The target was a polymerase beta nucleotidyltransferase domain-containing protein from Pseudonocardiales. Its site was a mostly helical surface, where aromatic and aliphatic side chains lay among glutamines and charged residues.

Target sequence: MAARRKLVTVTPAELRERLSMEPAAAALRLAVLHGSRARADAAEGSDWDIGVLADDSPDLPALSATLTEILGTDEVDVVDLSRTSALLRYRAARDGIPLLERSPAEFQRFQLEAVQFWCDTESVIRSAHDDVLAALG

Starting sequence of the 70-residue minibinder: QRLSLFEELRAEFSRLRESVRSGSPSAEDEARALFRRLREAVRSSGAPASEEFAEIVQFFLEIFFAIIPV

The binder met this surface with its second and third helices and its C-terminal tail. All structures and outcomes here came from computation, and none was measured in an experiment. Each design was built on, and compared with, the best one so far, called the reference.

## Design 1: F35Y

F35Y added a hydroxyl to a helix 2 ring that lay against target L112, V115 and Q116. Predicted affinity following the edit turned out lower. The tyrosine hydrogen-bonded to the Q116 backbone and reached C119 but left L112, so the new bond may not have repaid the lost nonpolar contact.

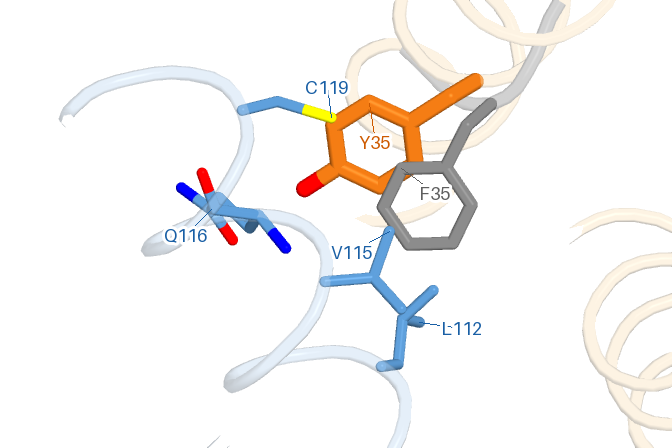
F35Y beside target L112, V115, Q116 and C119, with the old side chain gray, the new one orange and target residues blue. Throughout, dashed lines are the polar contacts of just the one model drawn; the text goes by what most predictions agree on, which may be fewer bonds.

## Design 2: R39V, V42I, P48E

On helix 2, R39V replaced an arginine resting on target Q116, and V42I enlarged a valine grazing L112. P48E changed a loop proline with no lasting target partner. The variant and the reference were predicted to bind about equally, so the reference stayed. V39 only brushed target L112 and Q116, E48 brushed R109, and I42 held no contact. Binder R32 gained target C119 while Q58 lost its hydrogen bond to target Q108, changes that perhaps cancelled.

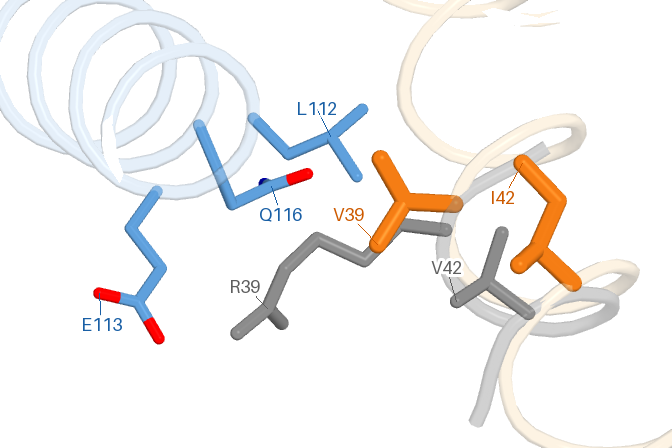
R39V and V42I near target L112, E113 and Q116.

## Design 3: F65M

F65M removed a helix 3 ring seated among target Y90, A93, R94 and V115. The modelled interaction suffered badly. The binder could not be placed reliably, leaving its new contacts unknown. A flexible methionine plausibly filled this pocket less well than a broad, rigid ring.

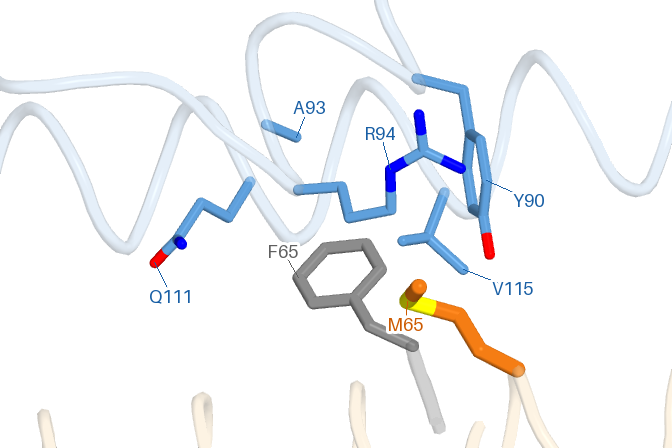
F65M among target Y90, A93, R94 and V115.

## Design 4: I68Q

I68Q put a polar side chain on a tail residue that made a backbone hydrogen bond with target Y90. With this edit, the binder was expected to grip the target worse. The bond survived, so the contacts did not explain the loss, though the tail may have preferred a nonpolar residue.

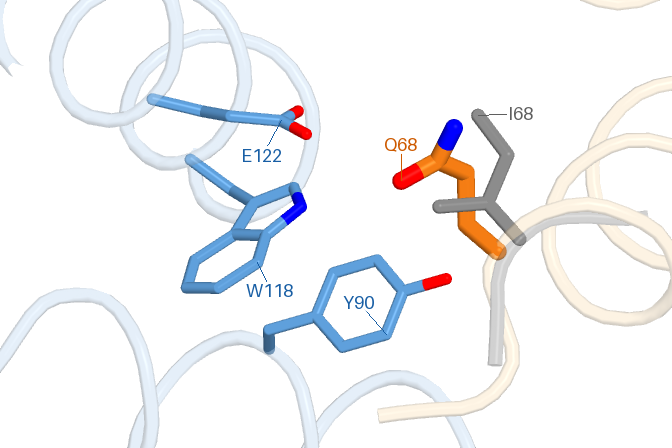
I68Q near target Y90, W118 and E122.

## Design 5: R17L, F35I, A54Q

R17L changed helix 1 outside the interface, F35I replaced the ring against target L112, V115 and Q116, and A54Q lengthened a helix 3 residue with a backbone hydrogen bond to target Q108. Computed affinity turned out far higher, and this design became the reference.

I35 kept the ring's partners, while Q54 kept the bond and reached target A105. The binder shifted, bringing its L38 against target L112 and letting its R39 engage E113 and hydrogen-bond to Q116. Binder R32 lost its salt bridge to target E122, and F64 left target Y90 and C119. A smaller residue at 35 may have let the helices settle differently, but no edit could be credited alone.

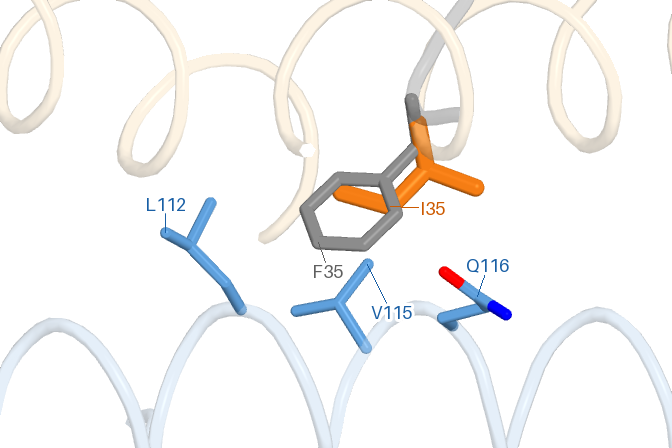
F35I with target L112, V115 and Q116, the old binder laid onto the new pose.

## Design 6: R32E, I68M, V70I

R32E reversed the charge of a helix 2 residue hydrogen-bonded to the target's C119 backbone. I68M and V70I changed tail residues that both lay against target Y90 and W118, with V70 also touching L87. Against the reference, the variant was predicted to bind far more weakly. In a shifted pose, E32 lacked the hydrogen bond, M68 only skimmed Y90, and I70 left that ring. Either the lost bond or a looser tail could have been responsible.

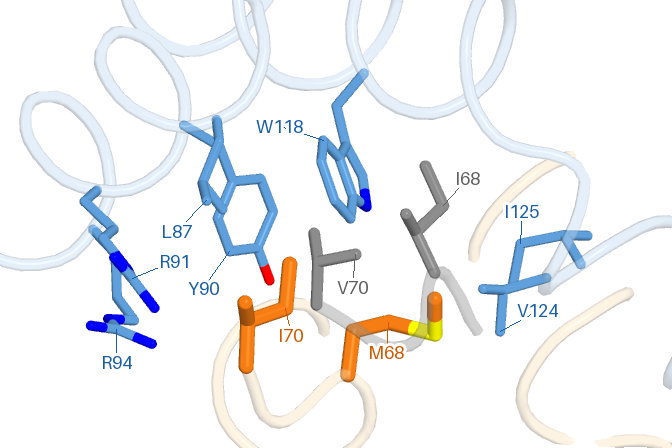
V70I and I68M near target L87, Y90, R94 and W118.

## Design 7: R32K, F59Q, I68N

R32K replaced the arginine bonded to target C119, F59Q changed a helix 3 ring outside the interface, and I68N replaced the isoleucine against target Y90 and W118. The computed interaction suffered heavily. K32 touched C119 without the bond, while N68 contacted Y90 and V124, with a backbone hydrogen bond to Y90, but left W118. Losing nonpolar surface in the tail probably contributed, although the edits were not separated here.

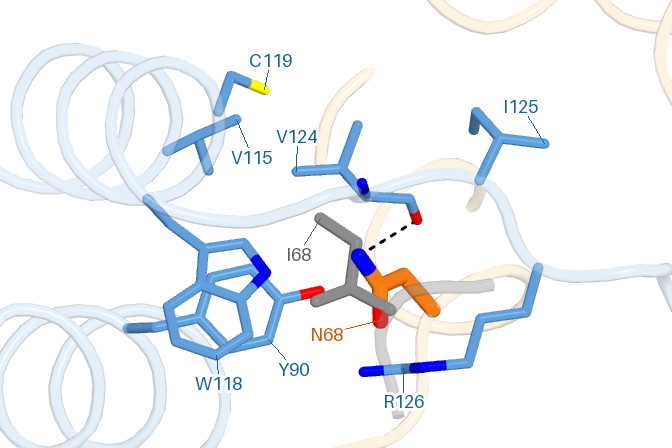
I68N beside target Y90, W118 and V124.

## Design 8: R21Q, F59V, I63L

R21Q on helix 1 came with F59V and I63L on helix 3, all at positions without a persistent target contact. With these edits, the binder was predicted to grip much worse. The new residues also stayed clear, yet binder R39, F65 and I68 lost packing against target E113, Q111 and Y90, respectively. The effect was presumably indirect, perhaps through how the binder's helices fitted together.

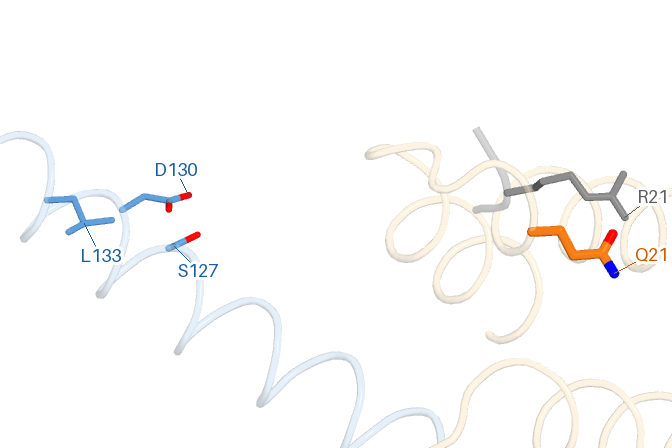
R21Q shown with target S127, D130 and L133.

## Design 9: R39V

R39V, now alone, removed an arginine that touched target L112, formed a salt bridge with E113 and hydrogen-bonded to Q116. Predicted affinity came out higher, and the edit was carried into the reference. The valine kept only L112. Exposed polar bonds often gain little over bonds to water, so a compact nonpolar residue may have served better. The same edit had brought no net gain in design 2, suggesting that its value depended on the pose or the accompanying edits.

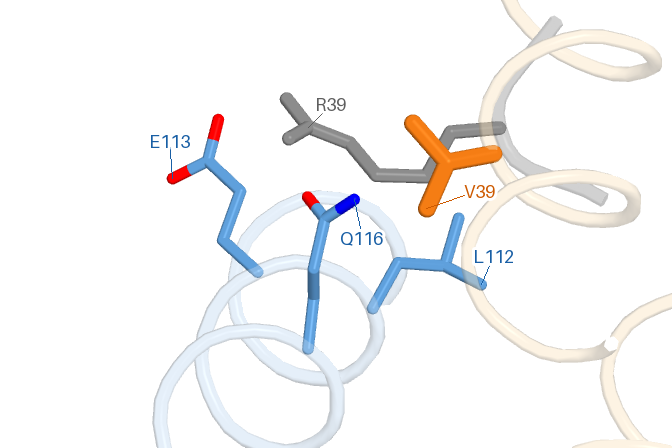
R39V beside target L112, E113 and Q116.

## Design 10: I68L

I68L moved the branch point of the tail side chain lying against target Y90 and W118. The variant bound more weakly than the reference in the prediction. Leucine kept both partners and added C119 and a backbone hydrogen bond with Y90, so the contacts offered no explanation. Isoleucine's shape apparently mattered as well as its nonpolar character.

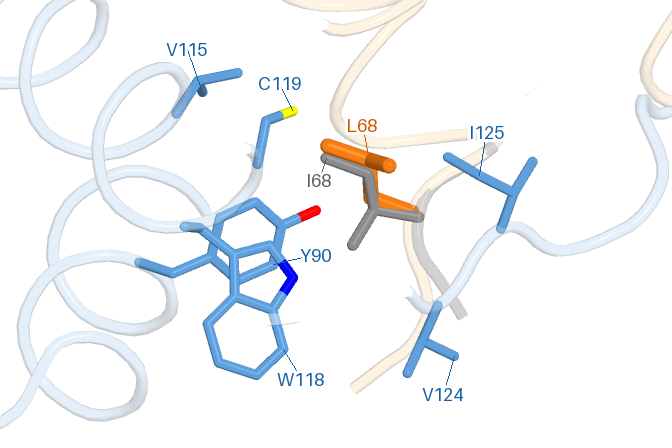
I68L with target Y90, W118 and C119, the old binder laid onto the new pose.

## Design 11: F13G, R15T, V57A

F13G and R15T changed helix 1 outside the interface, while V57A trimmed a helix 3 valine touching target Q108 and L112. The modelled interaction suffered greatly. A57 kept both neighbours, but the binder moved, parting its R32 from target D120 and its V42 from L112. Glycine may have destabilized helix 1, or alanine may have left a gap at the interface.

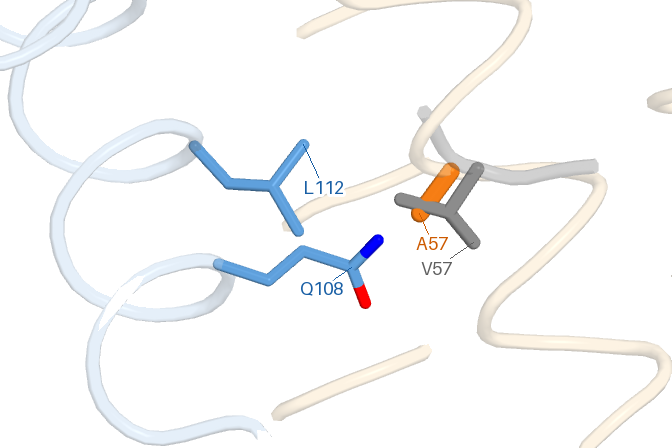
V57A beside target Q108 and L112.

## Design 12: V42I, V57A, I68N

V42I and V57A changed two valines touching target L112, the latter also Q108, and I68N replaced the isoleucine against Y90 and W118. This binder was expected to hold the target far less well. I42 added target R109 and A57 kept its partners, but N68 had only a backbone hydrogen bond with Y90. Lost tail packing was a likely contributor, though binder Q54 and Q58 also lost contacts.

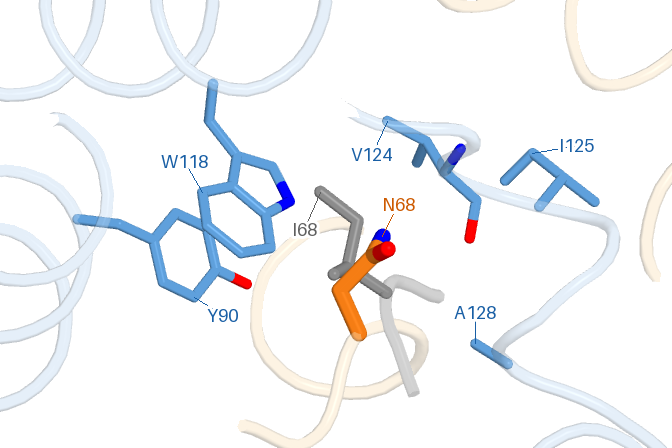
I68N with target Y90, W118 and V124, the old binder laid onto the new pose.

## Design 13: R32T, I35L, Q54D

R32T shortened the arginine resting on target D120, I35L reshaped the residue against V115, Q116 and C119, and Q54D replaced the glutamine reaching A105. Computed affinity turned out far lower. As the pose shifted, T32 disengaged, L35 lost C119, and D54 kept only its backbone bond with target Q108. Binder R36 also lost its salt bridge to target D120. These losses may have added up.

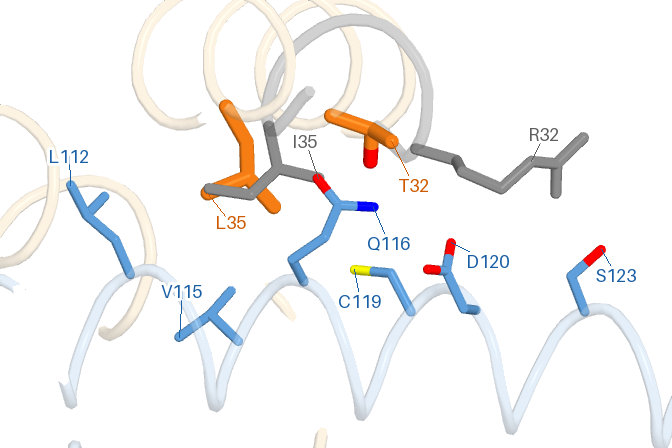
I35L and R32T near target V115, Q116, C119 and D120.

## Design 14: I68N

I68N alone replaced the tail isoleucine lying against target Y90 and W118. Compared with the reference, the variant was predicted to bind much more weakly. Asparagine traded packing against both rings for a backbone hydrogen bond with Y90. This edit was enough for a large loss, supporting the inference that the aromatic patch needed a well-fitted nonpolar partner.

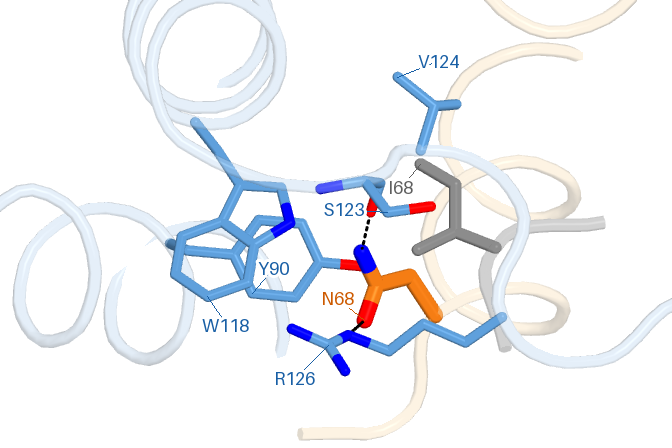
I68N with target Y90 and W118, the old binder laid onto the new pose.

## Design 15: A47L

A47L enlarged an alanine in the loop between helices 2 and 3 that had no regular target partner. The predicted interaction suffered severely. Leucine found no partner either, but the binder shifted, its Q58 and F65 losing target Q108 and Q111. Binder R32 moved from target D120 to C119 and E122, close to the like-charged R126. Extra bulk in the loop may have repositioned the helices.

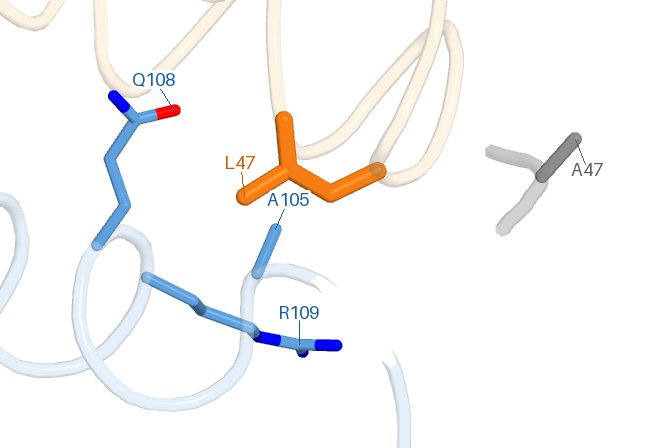
A47L with target A105, Q108 and R109, the old binder laid onto the new pose.

## Design 16: V57A, Q58S, F65W

On helix 3, V57A trimmed the valine against target Q108 and L112, Q58S shortened the glutamine bonded to Q108, and F65W enlarged the ring among Y90, A93, R94, Q111 and V115. With these edits, the binder's modelled grip was far worse. A57 and S58 kept their contacts, but W65 lost V115, and binder V70 lost its backbone bond with target R91. Tryptophan may have fitted the pocket poorly, though its share was not isolated.

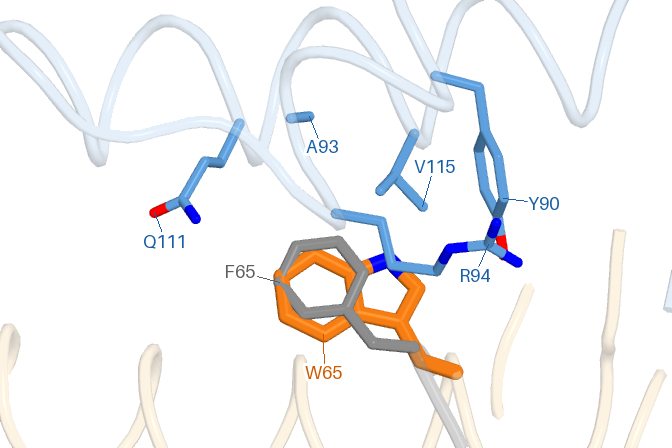
F65W among target Y90, A93, R94, Q111 and V115.

## What the predictions favored

The best overall was design 9, carrying R17L, F35I, R39V and A54Q. It was predicted to bind far better than the start, with a confidently modelled interface.

Final sequence: QRLSLFEELRAEFSRLLESVRSGSPSAEDEARALIRRLVEAVRSSGAPASEEFQEIVQFFLEIFFAIIPV

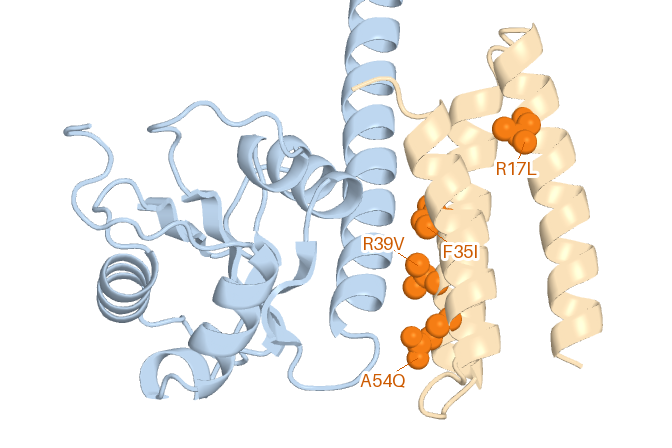
The final complex, with the target pale blue, the binder pale orange and side chains that differ from the start as orange spheres.

The predictions favored compact nonpolar side chains along one target helix: binder L38, V39, V42, V57 and L61 around target L112, with I35 and F64 against target V115. Polar contacts bordered this strip, binder Q54 and Q58 bonding to target Q108, and binder E28 and R36 pairing with target R126 and D120. Several of these positions were never edited, so their roles rested on the structure alone.

Near target Y90, the predictions favored phenylalanine at binder position 65 and isoleucine at 68, with V70 holding the tail against target L87, R91, R94 and W118. They disfavored methionine at 65, polar residues or even leucine at 68, and tyrosine at 35. They also argued against leucine at loop position 47, and for caution with nonpolar residues such as F13, F59 and I63, which may have supported the interface without touching the target.